# Mutating a minibinder against an Anopheles AGAP011020-PA-like protein

The target was an AGAP011020-PA-like protein from the mosquito Anopheles sinensis, possibly a single domain of it.

Target sequence: MVSKLELQHNDNFLNTTVTTMIDGEKTFNNSYVIEMISVRDLKEIRCFVTYSVLALNGNIQNKLFSRSFDLCQFFRRPNMDRLMKLFYDYLMATSTMPSVCPVPKGFRAQLNVVLTKIPIPGFFPESDFLVDVNLYTGLRQVPMLESRWIGRIQKIN

Starting binder, 64 residues: MKLESGGKLTLEEAKAALKELIAAARRGELSEEERSQIFEEIFDRFDPEENDESLYLRFSEEDN

The site centred on a hydrophobic target loop, Ile120 to Pro125, and the strands and helices around it. The binder's two helices gathered around target Phe123, with the second also lying along target Lys63 to Arg67. A binder strand paired with target Arg152 to Gln154.

All structures and effects on binding described here were computed, not measured. Each round mutated the best binder so far, called the parent.

## The second helix and the binder's tail

Round 1 tried p.Ser36Thr + p.Glu40Val in the second helix. Ser36 had hydrogen-bonded to the backbone of target Ser66, while Glu40 lay against target Phe65 and formed a salt bridge with target Arg67. With both mutations in place, the binder was predicted to bind better and became the parent. Thr36 kept the hydrogen bond and joined Val40 against target Phe65. Better nonpolar cover for that ring may have outweighed the lost salt bridge.

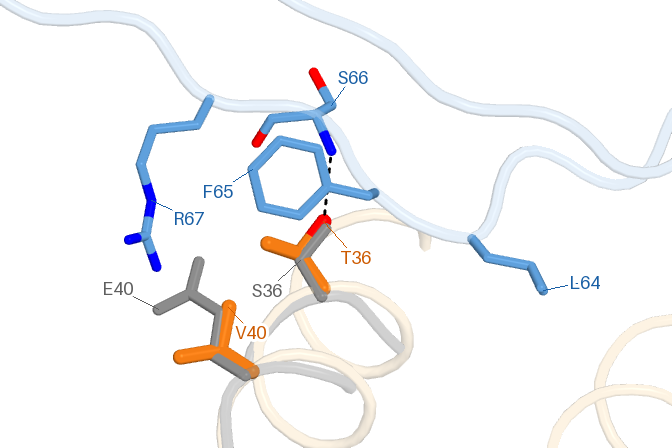
Mutations p.Ser36Thr + p.Glu40Val beside target Phe65, Ser66 and Arg67, with old side chains gray, new ones orange and target residues blue. The close-ups each come from a single predicted structure, whose polar contacts are dashed; only those that persist from model to model count as bonds in the text.

Round 2 tried p.Ser60Tyr in the tail, where serine had touched target Met1. Binding was expected to stay about level, and the parent stood. Tyrosine also reached target Asp128, Ile150 and Gly151, but binder Arg58 lost a backbone hydrogen bond to target Ser3, perhaps cancelling any benefit.

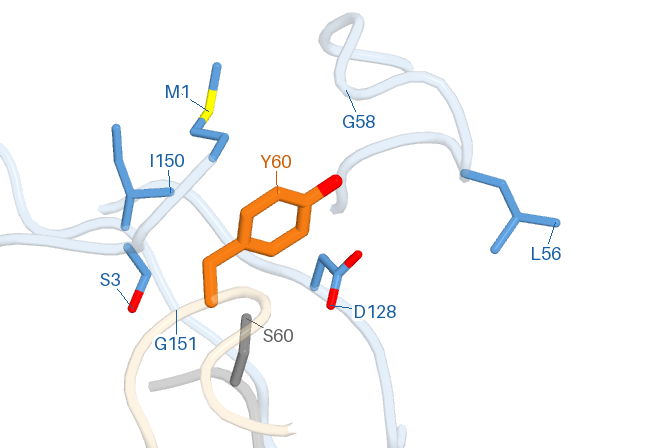
Mutation p.Ser60Tyr near target Met1, Asp128 and Ile150, with the old binder laid onto the new pose.

## The strand and the helical face

Round 3 tried p.Asn51Ser + p.Leu57Arg + p.Phe59Tyr. Loop residue Asn51 had hydrogen-bonded to the backbone of target Gly122. On the strand, Leu57 sat among target Leu115, Ile118, Ile120, Phe129 and Ile153, and Phe59 met target Ser3, Lys4, Tyr32 and Leu115. The variant was modelled as binding less readily and was dropped. The binder shifted, and none of the new residues held a stable contact. Placing a charged arginine in a hydrophobic pocket was a plausible cause.

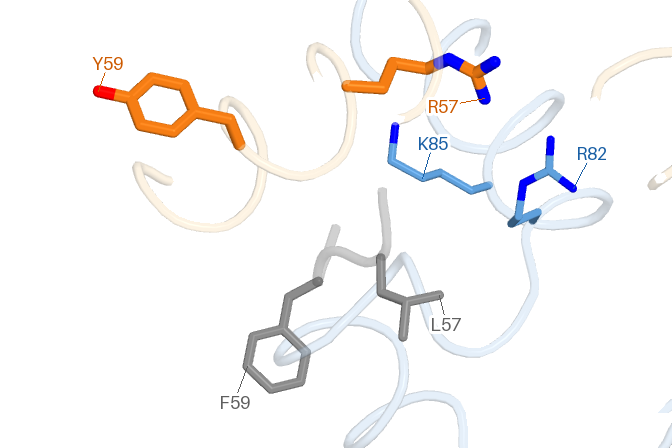
Mutations p.Leu57Arg + p.Phe59Tyr with target Arg82 and Lys85, the old binder laid onto the new pose.

Round 4 tried p.Leu18Asp + p.Glu32Lys + p.Glu53Arg. First-helix Leu18 had rested on target Phe123, Phe124 and Pro125. Second-helix Glu32 and loop residue Glu53 had formed salt bridges with target Lys63 and Lys155, respectively. The prediction was a large loss, and the parent stood. No reliable bound arrangement emerged. Charge beside aromatic rings and repulsion from the lysines could each have contributed.

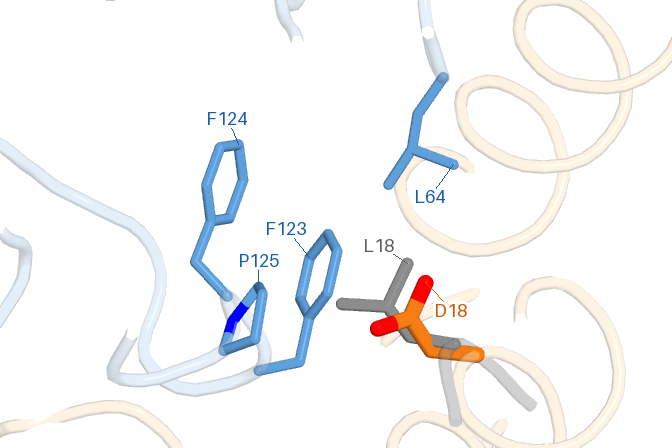
Mutation p.Leu18Asp near target Phe123, Phe124 and Pro125, laid onto the parent's pose.

Round 5 tried p.Phe39Tyr + p.Asp44Thr + p.Glu61Asp. On the second helix, Phe39 had nestled among target Tyr51, Phe65, Leu83 and Phe124, and Asp44 had paired with target Arg82. Tail residue Glu61 only grazed target Met1 and Phe28. The variant was predicted to bind far more loosely and was discarded. Its placement was uncertain, though burying a hydroxyl or removing the salt bridge might have been costly.

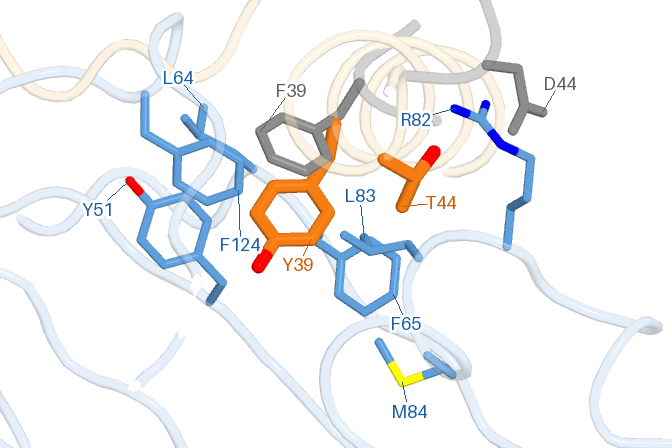
Mutations p.Phe39Tyr + p.Asp44Thr near target Tyr51, Phe65 and Arg82, laid onto the parent's pose.

Round 6 tried p.Ala14Val + p.Leu55Ile + p.Leu57Met. First-helix Ala14 had touched target Phe123, strand residue Leu55 lay against target Ile120, Phe124 and Ile153, and Leu57 occupied its pocket. With these mutations, predicted binding was worse, and the parent stood. The new side chains kept their neighbours, but binder Arg58 and Phe59 lost backbone hydrogen bonds to target Ser3. Altered shapes may have unsettled the strand despite similar chemistry.

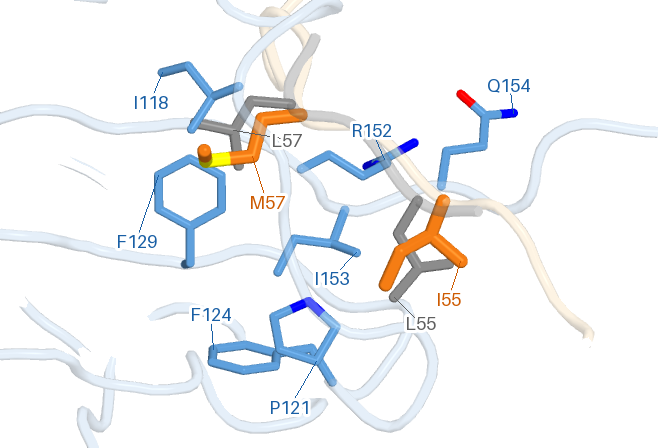
Mutations p.Leu55Ile + p.Leu57Met among target Ile118, Phe124, Phe129 and Ile153.

Round 7 tried p.Leu11Met + p.Leu18Ile + p.Phe46Glu. Both first-helix leucines and loop residue Phe46 had leaned on target Phe123. Binding was expected to fall steeply, and the variant was dropped. It could not be placed with confidence, but a carboxylate would plausibly make a poor partner for that ring.

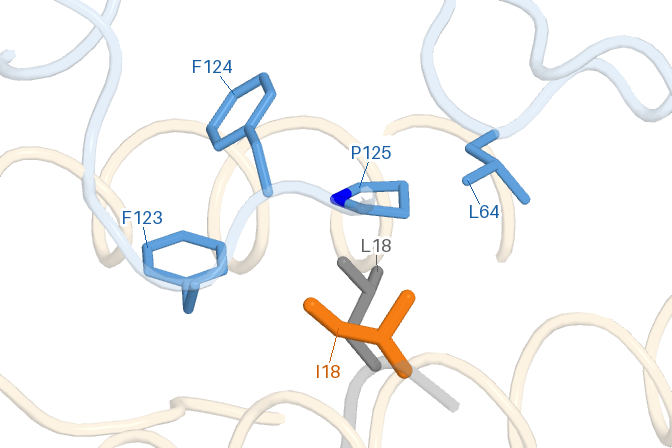
Mutation p.Leu18Ile near target Leu64 and Phe123, laid onto the parent's pose.

## The binder's loops

Round 8 tried p.Glu50Thr at a loop position with no lasting target contact. The binder was modelled as binding more readily and became the parent. Thr50 had no stable partner either, and binder Phe59 lost its backbone hydrogen bond to target Ser3, so the contacts did not explain the gain.

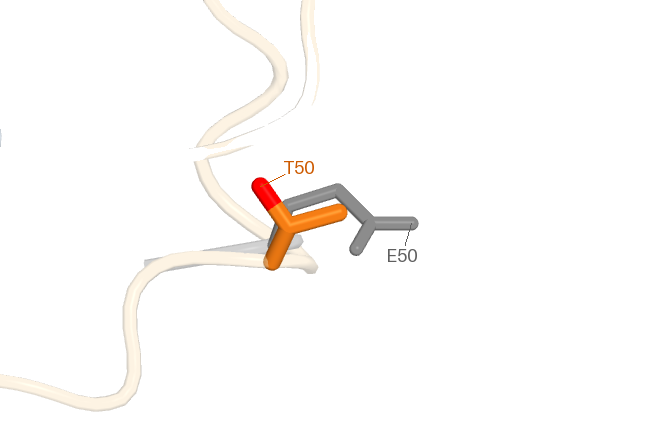
Mutation p.Glu50Thr, with no target residue near enough to draw.

Round 9 tried p.Glu62Ala in the tail, where glutamate had brushed target Met1 and Phe28. The prediction was essentially no change, so the parent stood. Alanine still brushed Met1, suggesting that the longer side chain had contributed little.

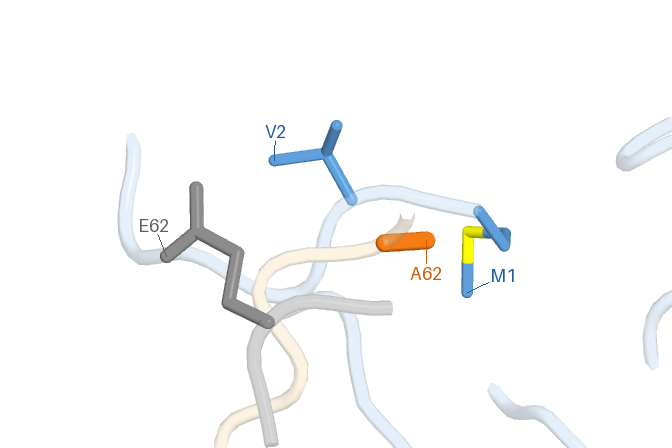
Mutation p.Glu62Ala near target Met1 and Val2, with the old binder laid onto the new pose.

## Around target Leu64 and Lys155

Round 10 tried p.Ala14Leu + p.Arg35Gln + p.Glu53Phe. Ala14 had touched target Phe123, and Glu53 had paired with target Lys155. Second-helix Arg35 lay on target Leu64 and hydrogen-bonded to the backbone of target Lys63. The variant was predicted to bind more loosely and was dropped. Leu14 retained its contact, Gln35 barely reached the target, and Phe53 moved to target Leu86 and Pro119 to Pro121. Binder Phe43 lost contact with that Pro121, so new packing may have displaced old.

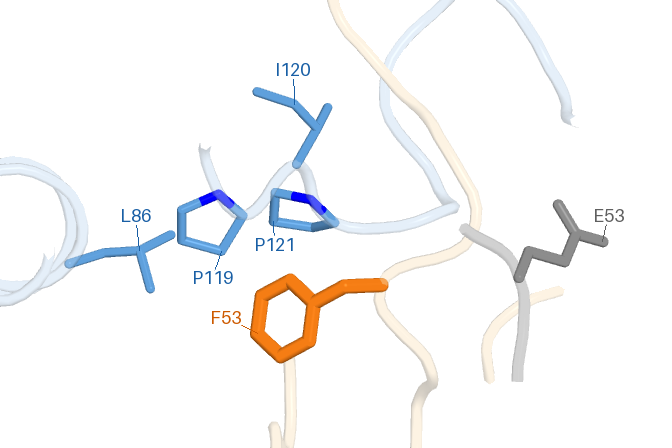
Mutation p.Glu53Phe near target Leu86, Pro119 and Pro121, with the old binder laid onto the new pose.

Round 11 tried p.Arg26Asn + p.Arg35Trp + p.Glu53Asp. First-helix Arg26 had grazed target Asn62, while Arg35 and Glu53 had the partners just described. With these mutations, computed binding was worse, and the parent stood. Asn26 hydrogen-bonded to target Asn62, Trp35 lay on target Lys63 instead of Leu64, and Asp53 held no stable contact. Binder Phe39 and Val40 lost target Tyr51 and Phe65, respectively, suggesting a less well seated helix.

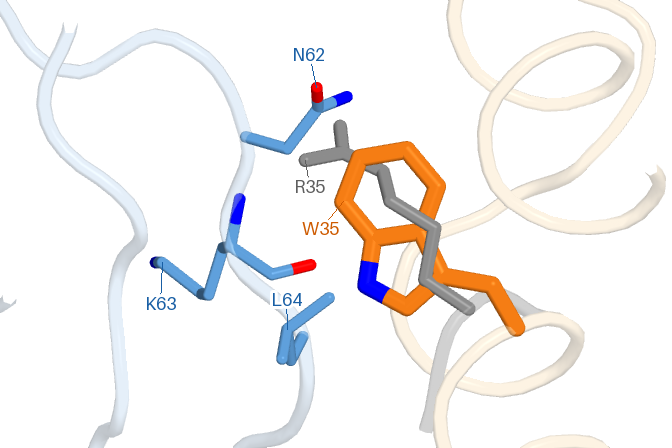
Mutation p.Arg35Trp beside target Asn62, Lys63 and Leu64.

Round 12 tried p.Arg35Ile + p.Glu53Asn + p.Leu57Ala. The old residues had engaged target Lys63 and Leu64, target Lys155, and the hydrophobic pocket, respectively. Binding was expected to increase, and the variant became the parent. Ile35 kept target Leu64 without the hydrogen bond, and Asn53 gave up the salt bridge. Ala57 still touched target Leu115, Ile120 and Phe129, while its backbone hydrogen bond moved from target Leu115 to Thr116. Met57 had made the same switch, so that alone was an unlikely explanation. Smaller side chains may have let helix and strand settle together.

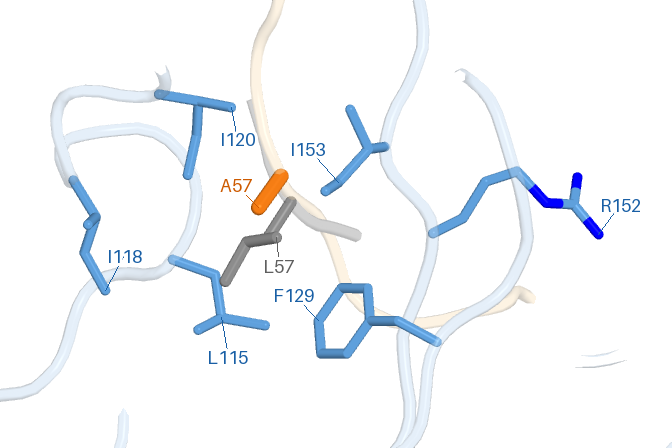
Mutation p.Leu57Ala among target Leu115, Ile120 and Phe129.

## The target's central loop and neighbouring strands

Round 13 tried p.Ile22Val + p.Phe46His + p.Asn51Asp. First-helix Ile22 had skimmed target Asn62 and Leu64, Phe46 lay on target Pro121 and Phe123, and Asn51 hydrogen-bonded to target Gly122. The variant was modelled as binding much as before and was not kept. His46 still met target Phe123, Asp51 retained the hydrogen bond and Val22 stayed peripheral, which probably preserved what mattered.

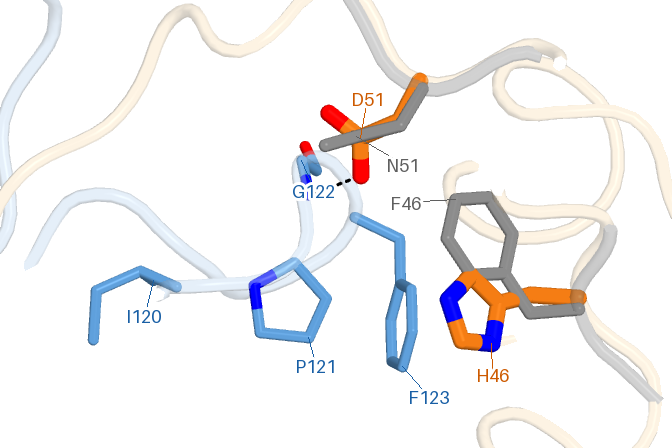
Mutations p.Phe46His + p.Asn51Asp beside target Pro121, Gly122 and Phe123.

Round 14 tried p.Leu55Ser + p.Tyr56Ser on the strand. Leu55 had covered a patch including target Ile120, Phe124 and Ile153. Tyr56 had hydrogen-bonded to target Gln154 and touched target Phe28, Thr116, Lys155 and Ile156. The prediction was a loss, and the parent stood. Both serines largely disengaged and the binder shifted, suggesting that one or both larger side chains had anchored the strand.

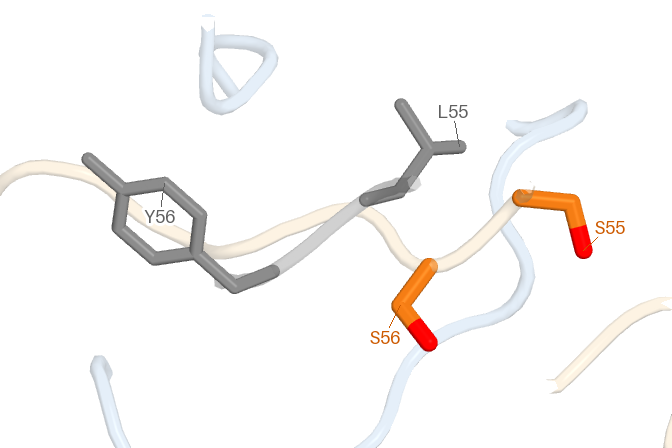
Mutations p.Leu55Ser + p.Tyr56Ser, with the old binder laid onto the new pose and no target residue near enough to draw.

Round 15 tried p.Ile22Val + p.Glu61Gln. Ile22 had skimmed target Asn62 and Leu64, and Glu61 had grazed target Thr27. The variant was predicted to bind about as tightly as the parent, which stayed. Val22 skimmed the same residues and binder Gln61 grazed target Val2, contacts probably too slight to matter.

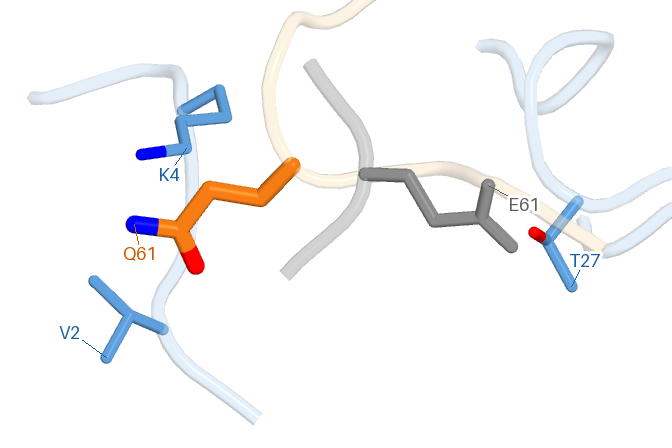
Mutation p.Glu61Gln near target Val2, Lys4 and Thr27.

Round 16 tried p.Leu18Thr + p.Phe59Gly + p.Glu61Gln. Leu18 had rested on target Phe123 to Pro125, Phe59 met target Lys4, Asn30, Tyr32, Leu115 and Trp149, and Glu61 grazed target Thr27. With these mutations, the binder was predicted to bind better and became the parent. Thr18 only brushed the target loop, while binder Phe39 gained target Phe123. Gly59 made a backbone hydrogen bond to target Asn30, and binder Gln61 settled on target Phe28. Since that glutamine had brought no evident gain in round 15, removing the ring at 59 may have let the tail reposition.

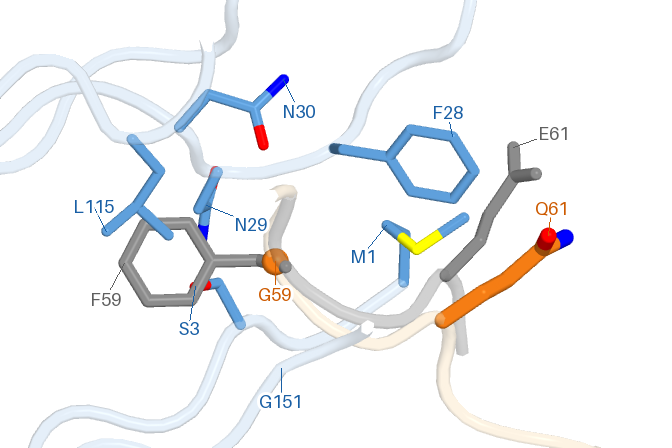
Mutations p.Phe59Gly + p.Glu61Gln near target Phe28, Asn30 and Leu115.

Round 17 tried p.Ile22Trp + p.Asp44Ile + p.Gln61Ile. In this parent, Ile22 lay on target Leu64 and Pro125, Asp44 barely reached target Arg82, and Gln61 rested on target Phe28. Binding was expected to decrease greatly, and the parent stood. Trp22 spread across target Val53, Gln61, Asn62 and Leu64, while both new isoleucines made only glancing contact. Binder Phe39 lost target Tyr51 and Leu83, and binder Val40 lost target Phe65, so the bulky indole may have levered the second helix away.

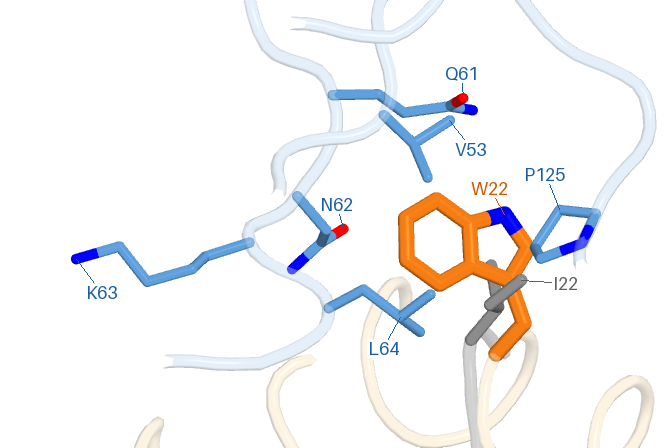
Mutation p.Ile22Trp among target Val53, Gln61, Asn62 and Leu64.

## The whole interface

The best design came from round 16 and was predicted to bind far better than the start, with a confidently modelled interface. It carried p.Leu18Thr + p.Arg35Ile + p.Ser36Thr + p.Glu40Val + p.Glu50Thr + p.Glu53Asn + p.Leu57Ala + p.Phe59Gly + p.Glu61Gln.

Final binder: MKLESGGKLTLEEAKAATKELIAAARRGELSEEEITQIFVEIFDRFDPETNDNSLYARGSQEDN

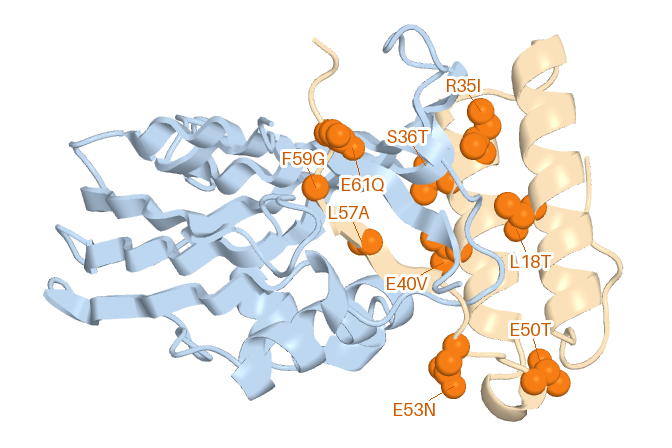
The final complex, with the target pale blue, the binder pale orange and side chains that differ from the start as orange spheres.

The predictions favored a largely nonpolar cradle for target Phe123, including binder Leu11, Ala14, Phe39, Ile42, Phe43 and a ring at 46. Against target Leu64 and Phe65, they favored the compact, branched binder residues Ile35, Thr36 and Val40. On the binder strand, they favored large side chains at Leu55 and Tyr56, small ones at 57 and 59, and intact backbone pairing. Most of these preferences were inferred from grouped mutations. Only threonine at 50 earned a predicted gain alone.

The salt bridges from binder positions 40 and 53 appeared dispensable. The predictions argued against charges facing hydrophobic patches, positive residues opposite the target's lysines, replacement of binder Asp44, and extra bulk at binder positions 14, 22 and 35, where any new contacts tended to come with losses elsewhere.